The target is a bacterial DUF1971 domain-containing protein.

Target sequence: MNSLPDHVQQYSTSPVFTEETVPKGLLKNHNTKSGVWGLICVSEGELEYTIEDKEVHILNPNKKGVVEPEIKHHIKPLGSVSFYIKFFK

Starting nanobody, numbered sequentially along the chain: QVQLQESGGGLVQAGSSLRLACAATGSITFSYSAGWYRQAPGKQRGMVAIIRGDGTTYYADSVKGRFTISRDNAKNTVYLQMNSLKPEDTATYYCHAIGSDSDGGGRYLGFYWGQGTQVTVSS

Predicted starting complex, target first:
């Protein structure tokens, strides 16, 4: 996965989600709008982050997930987890 | 432009009821997920209630049995009915929604916050 570009700025943050509160749309193949980057931040536990047909990453408090604009992806909680998403454009 | 607008906050006495509303404009729909969060001074914003696209609900333990989240898709509005209010419920209440623009199978998901409405409960 690519790193965040230096020129994007954070404009929003999701609430904290858990394995019980995660929106079901995030568990399915989806993407961000053109020009929008995401940063998946795990506070506790683990998430599986899949970039469709390319890469699978295990995210944890020491490893963030970078979501490029328009890239199809999804996440899957690996047991108990707490995470949030920062948005940049 | 897509916006969420909360209303219905105010100053009330303990034991009173209030009903908050969150109306969405533009392309936001509450079909995926919507919720209410609250933040008191010096505290972090915490979950109060959520309603998912399939209608399932989740509540914080501190509000179970007193608060009810509901959704009116025709009015594109989410409500929080707050009964038996306590001073501990004093906070700014924020609406959050996850909506999508149309696509085939890989939907764009937008994450939206309202500006907040103040609820103050005096003893």
């Amino acid at each position: 996965m690519n790193s965040l570009p230096d020129h994007v700025q954070q404009y929003s943050t999701s609430p904290v989600f858990t394995e019980e509160t995660v929106p079901k749309g995030l568990l399915k193949n989806h993407n961000t709008k053109s020009g929008v980057w995401g940063l998946i931040c795990v506070s506790e536990g683990e998430l599986e982050y899949t970039i469709e047909d390319k890469e699978v990453h295990i995210l944890n408090p020491n490893k963030k997930g970078v979501v490029e604009p328009e890239i199809k992806h999804h996440i899957k909680p690996l047991g108990s987890v707490s995470f949030y998403i920062k948005f940049f454009k | 432009q897509v916006q969420l607008q909360e209303s219905g906050g105010g100053l009330v006495q303990a034991g009173s009821s209030l009903r908050l509303a969150c109306a969405a404009t533009g392309s936001i729909t509450f079909s995926y997920s919507a919720g209410w969060y609250r933040q008191a001074p010096g505290k972090q914003r915490g979950m109060v209630a959520i309603i998912r696209g399939d209608g399932t609900t989740y509540y914080a333990d501190s509000v179970k049995g007193r608060f009810t989240i509901s959704r009116d898709n025709a009015k594109n509005t989410v409500y929080l009915q707050m009964n038996s209010l306590k001073p501990e419920d004093t906070a700014t209440y924020y609406c959050h929604a996850i909506g999508s623009d149309s696509d085939g199978g890989g939907r764009y998901l937008g994450f939206y916050w309202g500006q907040g409405t103040q609820v103050t409960v005096s003893s």

All structures and binding effects described here are model predictions, and experiments might show otherwise.

The first trial makes two swaps in the binder's CDR3, Y108->A/F111->I, and predicted affinity decreases relative to the starting design. Both replace an aromatic ring with a smaller aliphatic side chain. Neither design can be placed on the target with confidence, so the decrease cannot be traced to particular contacts.

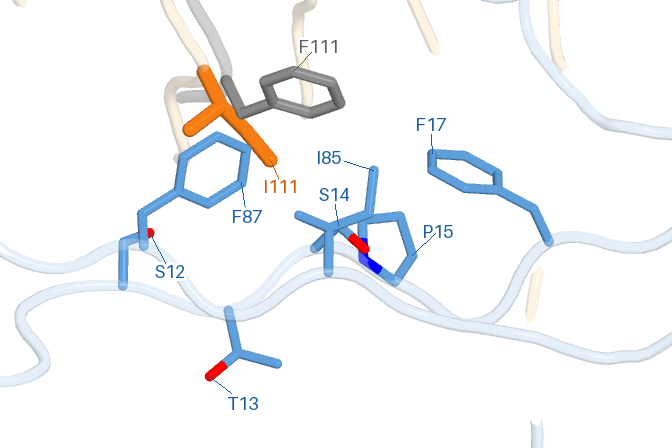
The binder's F111->I swap, with the old side chain in gray, the new one in orange, and target residues including S14, F17, I85 and F87 in blue. These views use one predicted model apiece and draw its polar contacts as dashes; only those that persist from model to model count as bonds in the text.

With S33->V/D54->N, the nanobody is predicted to bind worse than the starting design, which remains the running best. A small hydroxyl side chain in CDR1 becomes branched and hydrophobic, and CDR2 loses a negative charge. The modelled complex is too uncertain to show which change matters.

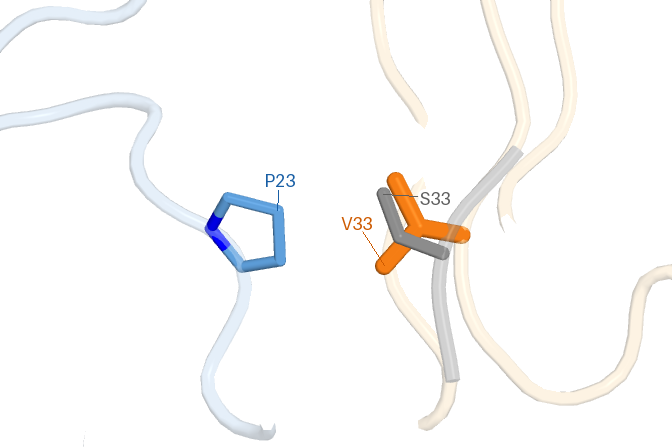
The binder's S33->V swap, shown with target P23.

The variant H96->R/F111->Y underperforms the running best in silico. Both swaps lie in CDR3, where one introduces a long, positively charged side chain and the other adds a hydroxyl to a ring. No dependable binding geometry emerges to explain the result.

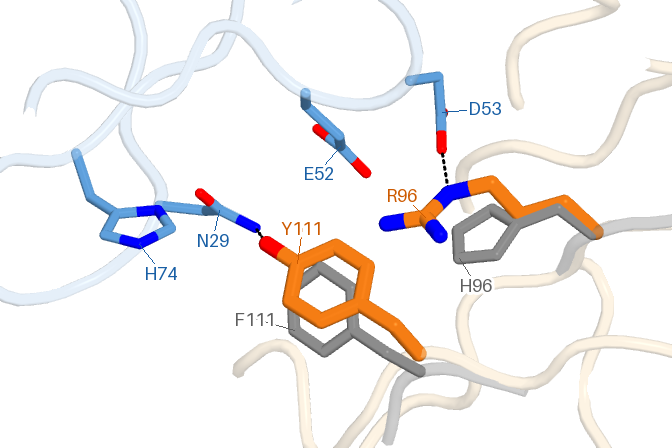
H96->R/F111->Y with target N29, E52, D53 and H74, the old binder superimposed on the new pose.

Pairing a CDR2 swap with one in CDR3, I50->H/R107->W is expected to give a weaker binder. Position 50 becomes more polar, while position 107 trades its charge for a bulky indole ring. The binder's placement remains unsettled, and neither swap is kept.

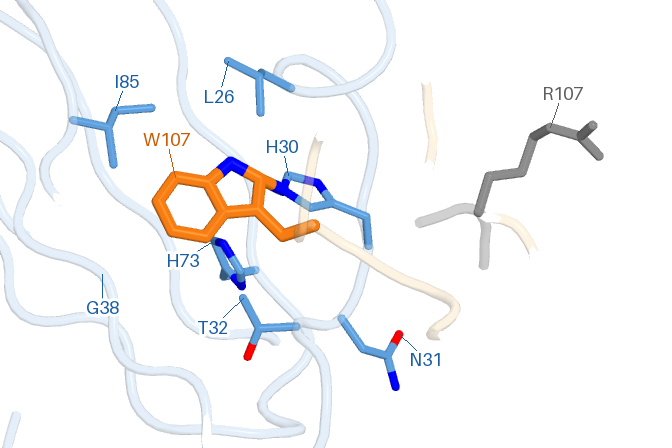
R107->W with target residues including L26, H30, N31 and T32, the old binder overlaid on the new pose.

The next trial, I50->H/R52->V, confines both swaps to CDR2 and is predicted to bind more weakly than the running best. Histidine at binder position 50 has now appeared in two unfavorable pairs. It may be poorly tolerated, but each pair also removes an arginine, and there are no reliable contacts to separate these explanations.

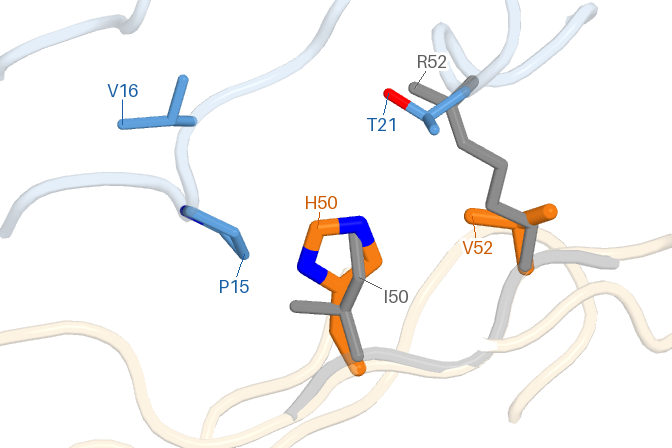
I50->H/R52->V with target P15, V16 and T21, the old binder laid onto the new pose.

For Y58->S/G105->Y, predicted affinity decreases. The binder loses an aromatic ring from CDR2 and gains one in CDR3, where replacing glycine also restricts the shapes the backbone can adopt. Either could be costly, though the model offers no trustworthy interface against which to judge them.

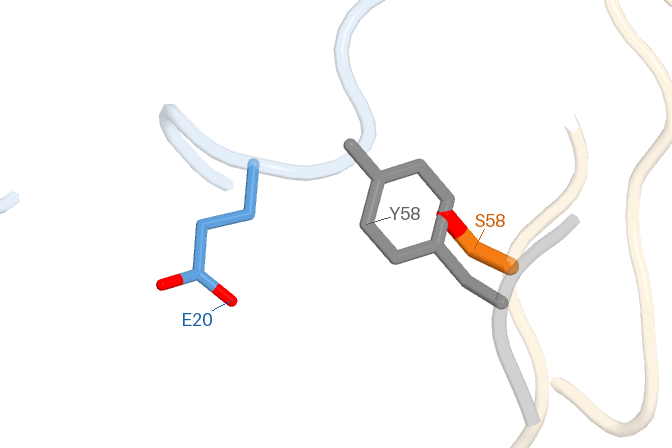
The binder's Y58->S swap, shown with target E20.

The swaps R52->K/L109->W yield a design predicted to bind worse. Lysine preserves the positive charge in CDR2 with fewer hydrogen-bond donors, and tryptophan considerably enlarges a hydrophobic side chain in CDR3. With the pose in doubt, the structural cause stays open.

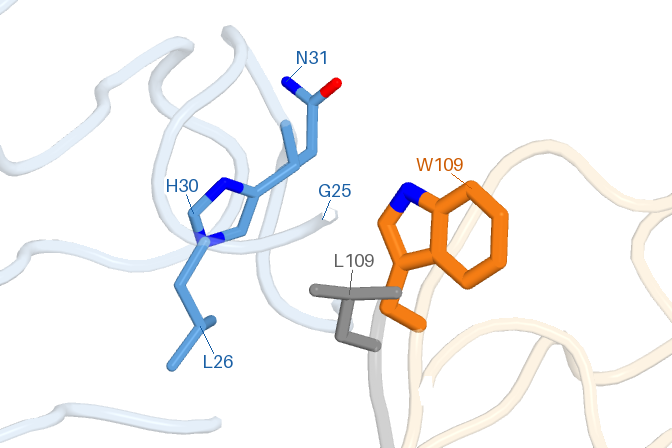
The binder's L109->W swap, shown with target G25, L26, H30 and N31.

A design carrying Y58->F/L109->Y underperforms the running best in silico. It removes a hydroxyl from CDR2 and again places an aromatic ring at binder position 109. That position may prefer leucine to a ring, but neither aromatic replacement is tested alone or gives a well-defined complex.

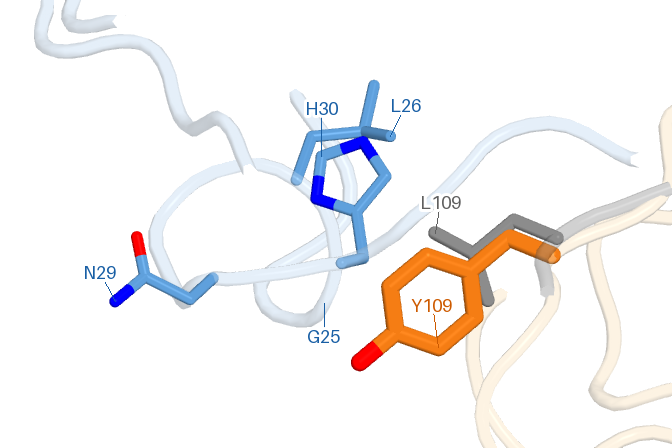
The binder's L109->Y swap, shown with target G25, L26, N29 and H30.

After D54->P/F111->V, the nanobody is expected to be a weaker binder. Proline removes a charge and constrains the CDR2 backbone, while valine shrinks the CDR3 side chain. The contacts are again uncertain, although isoleucine, tyrosine and valine at binder position 111 have all featured in unfavorable pairs, which tentatively suggests a preference for phenylalanine.

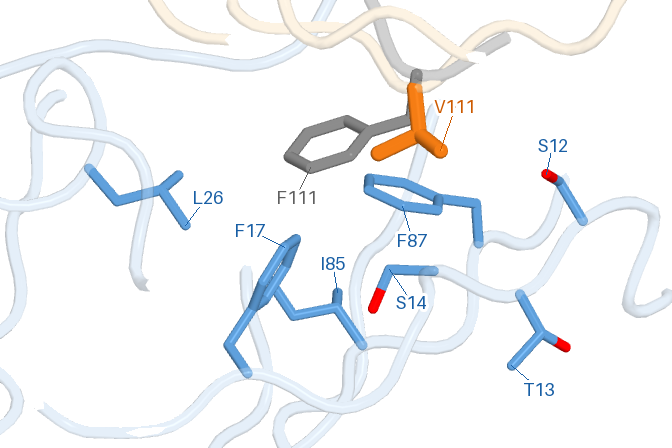
The binder's F111->V swap, shown with target residues including F17, L26, I85 and F87.

The CDR3 pair D101->S/Y108->F is predicted to bind more weakly, so the starting design is still the running best. The loop gives up a carboxylate and a phenolic hydroxyl. Whether either would have a partner on the target cannot be read from such an uncertain model.

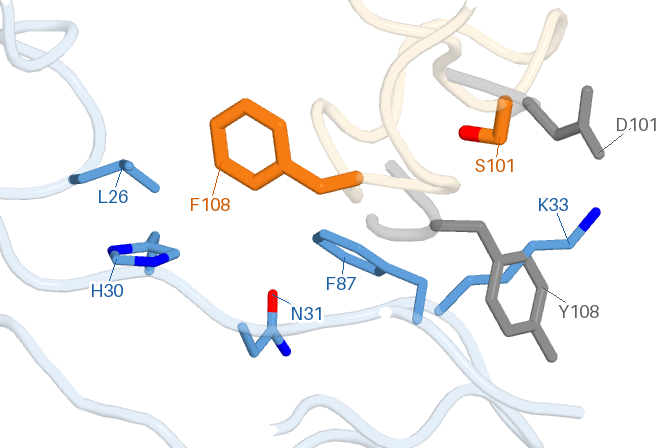
D101->S/Y108->F with target L26, H30, N31, K33 and F87, the old binder superimposed on the new pose.

With Y32->E/G106->F, predicted affinity increases greatly, and the nanobody now adopts a well-defined pose. In CDR1, the binder's E32 hydrogen-bonds to the backbone of target G25, which lies in a helical stretch. In CDR3, F106 rests against target N31 on a strand. A carboxylate is a good acceptor for a backbone amide, and glycine has no side chain to obstruct its approach. Phenylalanine, meanwhile, supplies packing surface that the binder's G106 lacked and may make the loop less mobile. Either or both could account for the gain, and both are carried into the new running best.

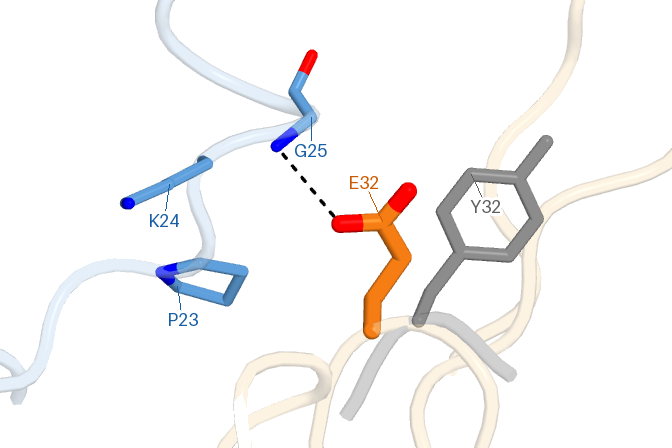
The binder's Y32->E swap, shown with target P23, K24 and G25.

Built on that design, the CDR2 variant R52->L/Y58->F is predicted to bind more tightly and becomes the running best. The binder's R52 donated hydrogen bonds to the backbone of target E20 and V22, but it also held a positive charge close to target K24. L52 gives up those bonds and packs against target T21. At binder position 58, phenylalanine loses the hydrogen bond to the target's E20 backbone while keeping the ring against E20 and T21. Elsewhere, the binder's F111 gains contact with target I85. Relief of charge repulsion plausibly outweighs the lost hydrogen bonds, although the two swaps cannot be credited separately.

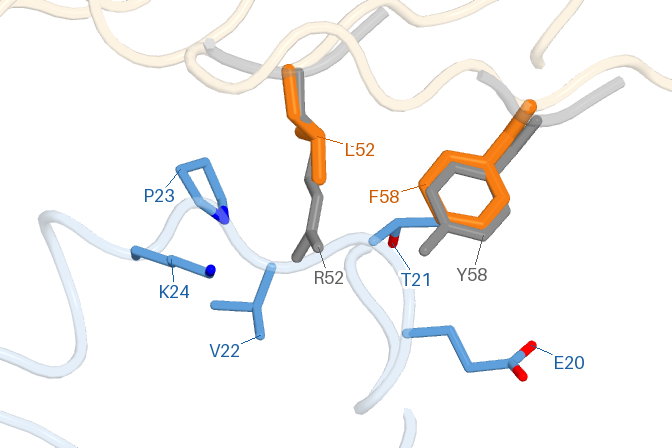
The binder's R52->L/Y58->F swaps, shown with target E20, T21, V22, P23 and K24.

The combination F58->Y/L109->S is predicted to bind far worse. The binder's Y58 recovers its hydrogen bond to the backbone of target E20 and retains its packing. In CDR3, however, L109 had nestled against target G25, L26 and H30, whereas S109 lies against target K33 and bonds through its backbone to target Y11. The pose shifts, breaking the salt bridge from binder D54 to target K24 and separating binder I98 from target F17. New contacts made by binder residues 106 to 108 evidently do not compensate. Because tyrosine at 58 was compatible with the earlier pose, the likelier cause is that small, polar serine cannot replace leucine as a hydrophobic anchor.

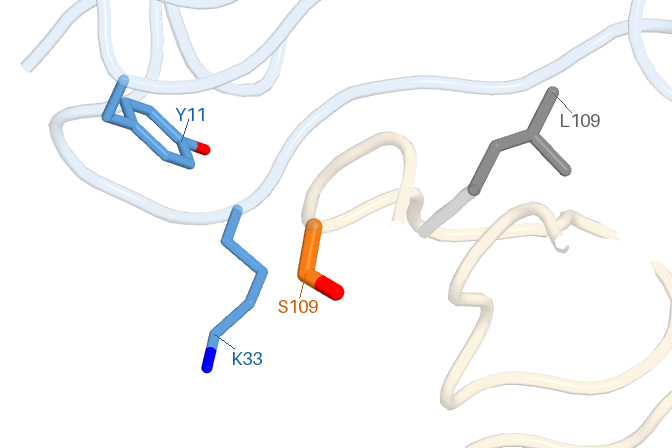
L109->S with target Y11 and K33, the old binder overlaid on the new pose.

Shortening two side chains through S33->G/I98->V leaves predicted affinity about the same, and the running best is retained. In CDR1, the binder's S33 touched target P23, while glycine makes no lasting contact. In CDR3, I98 lay against target F17, and V98 meets P23 instead. The binder's F111 also loses contact with target S14 and I85. These interactions may contribute little, or valine may partly make up for them by covering the proline that serine leaves free.

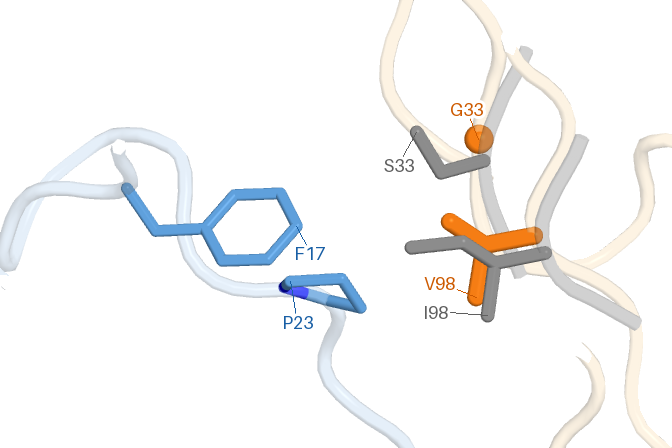
The binder's S33->G/I98->V swaps, shown with target F17 and P23.

The design with G53->D/D103->E performs on a par with the running best in silico and is not carried forward. Neither original binder residue engages the target consistently. The new D53 in CDR2 only grazes target K24, and E103 in CDR3 still finds no regular partner. Packing between binder L52 and target T21 disappears, as does that between binder F111 and target I85. An acid placed near a lysine apparently offers little net benefit here, where it stops short of a salt bridge.

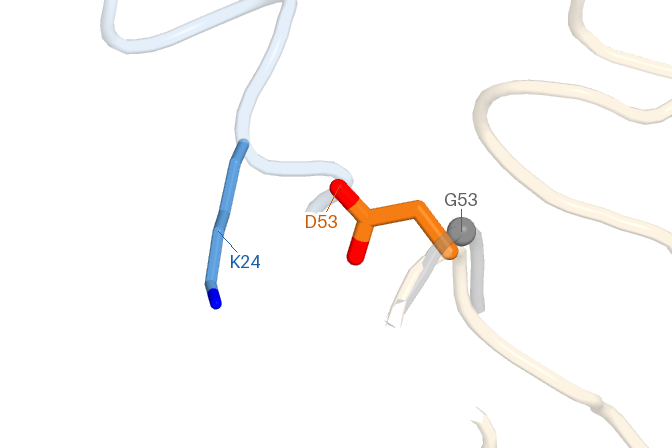
The binder's G53->D swap, shown with target K24.

When the same CDR2 swap takes a different partner, in G53->D/G99->T, predicted affinity is essentially unchanged and the running best stands. The binder's D53 again just brushes target K24, and position 99 in CDR3 has no persistent contact as either glycine or threonine. Binder F111 once more parts from target I85. Its repeated loss without a clear penalty suggests that this particular contact is a minor one.

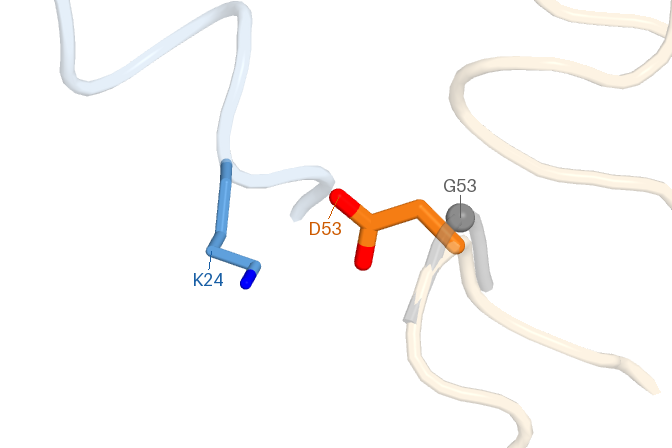
G53->D in the binder that also carries G99->T, shown with target K24.

Introducing E32->T/Y108->E is expected to produce a much weaker binder. The shorter threonine in CDR1 loses the hydrogen bond to the backbone of target G25 and finds no steady replacement. In CDR3, Y108 had spread across target N31, T32 and K33, whereas E108 contacts only K33, with which it forms a salt bridge. Binder D101 also pairs with that lysine, and binder L109 gains a backbone hydrogen bond with target N31, but binder R107 lets go of target G25 and binder L52 of target T21. The added salt bridges seem a poor exchange for broad aromatic packing and the hold on G25, perhaps because charged groups pay heavily for shedding water. The share of each swap is unknown.

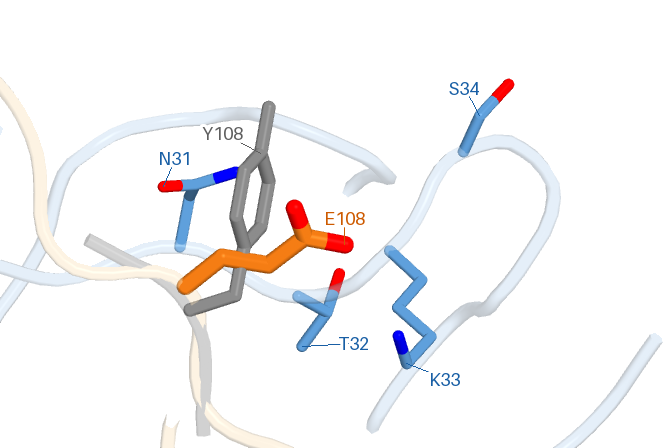
The binder's Y108->E swap, shown with target N31, T32, K33 and S34.

Following D54->E/L109->E, predicted affinity decreases sharply. The binder's D54 formed a salt bridge with target K24, yet the longer E54 hardly meets it despite having the same charge. E109 leaves the target patch of G25, L26 and H30 for a salt bridge with K33 and a backbone hydrogen bond to Y11. As the pose shifts, binder F106 and Y108 move onto target H30 and L26, while binder I98 loses target F17 and binder R107 loses its bond to target G25. The rearrangement resembles that seen with serine at 109, supporting the inference that a polar residue there undoes the anchor. The broken bridge at 54 could follow from either the longer side chain or the shift.

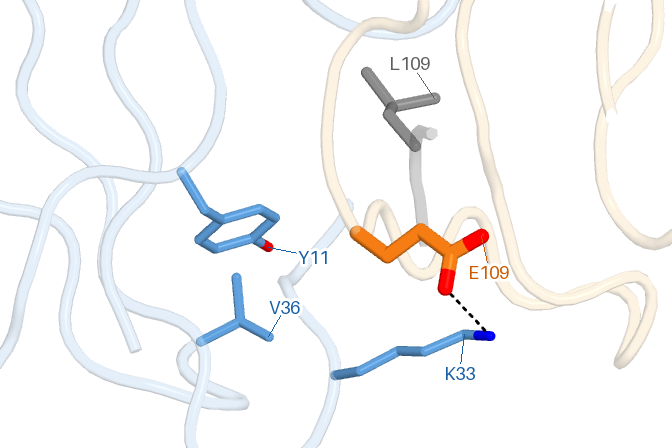
L109->E with target Y11, K33 and V36, the old binder laid onto the new pose.

The variant F58->H/F106->I is predicted to bind about as well as the running best, which it does not replace. The binder's H58 keeps a ring against target E20 and T21 and adds a hydrogen bond to the E20 backbone. I106 sits against target N31, as phenylalanine did. Unless opposing effects cancel, both positions appear to accept other side chains that preserve the packing, and the extra hydrogen bond brings no evident advantage.

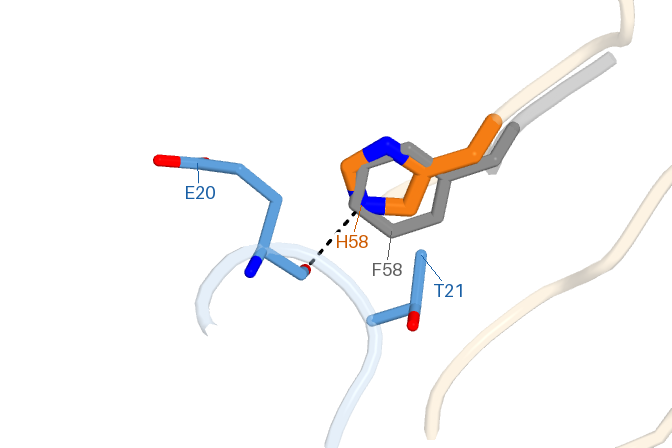
The binder's F58->H swap, shown with target E20 and T21.

The best design overall carries Y32->E/R52->L/Y58->F/G106->F. It is predicted to bind far better than the starting nanobody, and its interface is modelled with confidence.

Final sequence: QVQLQESGGGLVQAGSSLRLACAATGSITFSESAGWYRQAPGKQRGMVAIILGDGTTFYADSVKGRFTISRDNAKNTVYLQMNSLKPEDTATYYCHAIGSDSDGGFRYLGFYWGQGTQVTVSS

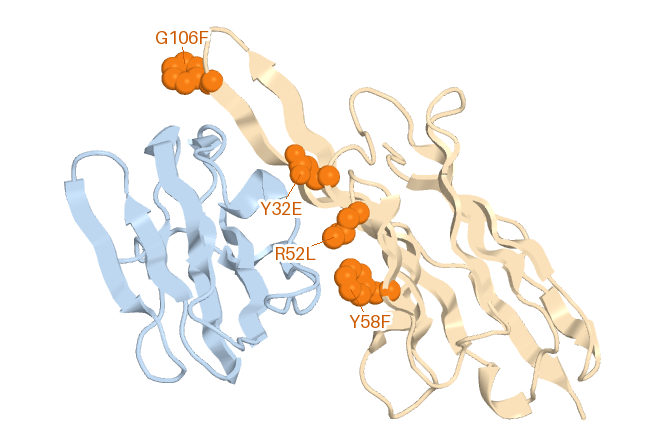
The whole final complex, with the target in pale blue, the binder in pale orange and the side chains that differ from the start as orange spheres.

Against this target, the predictions favor a binder whose CDR3 supplies most of the packing. Position 109 is best served by leucine, set against target G25, L26 and H30. Phenylalanine at 111 meets a largely hydrophobic target surface formed by S14, F17, L26, I85 and F87, and tyrosine at 108 spans target N31 to K33. The binder's R107 hydrogen-bonds to the target backbone at G25, K28, N29 and N31, while position 106 appears to suit a sizeable hydrophobic residue, either phenylalanine or isoleucine. Around these, binder Y37, H96 and W113 gather on target P15, and binder Y112 hydrogen-bonds to target K33, although their individual contributions are untested.

In the other loops, the favored pattern is glutamate at binder position 32 to reach the backbone of target G25, aspartate at 54 to pair with target K24, and an uncharged residue such as leucine at 52. A ring at 58 covers target E20 and T21 with no apparent need for a hydrogen bond. Binder positions 33, 53, 98, 99 and 103 tolerate the swaps tried once the pose is established, without clear gain.

Since every swap comes in a pair, these preferences remain inferences. Within that limit, the predictions argue against a positive charge beside target K24, a polar or charged residue at binder position 109, and giving up aromatic packing and the backbone bonds to target G25 in return for salt bridges to target K33.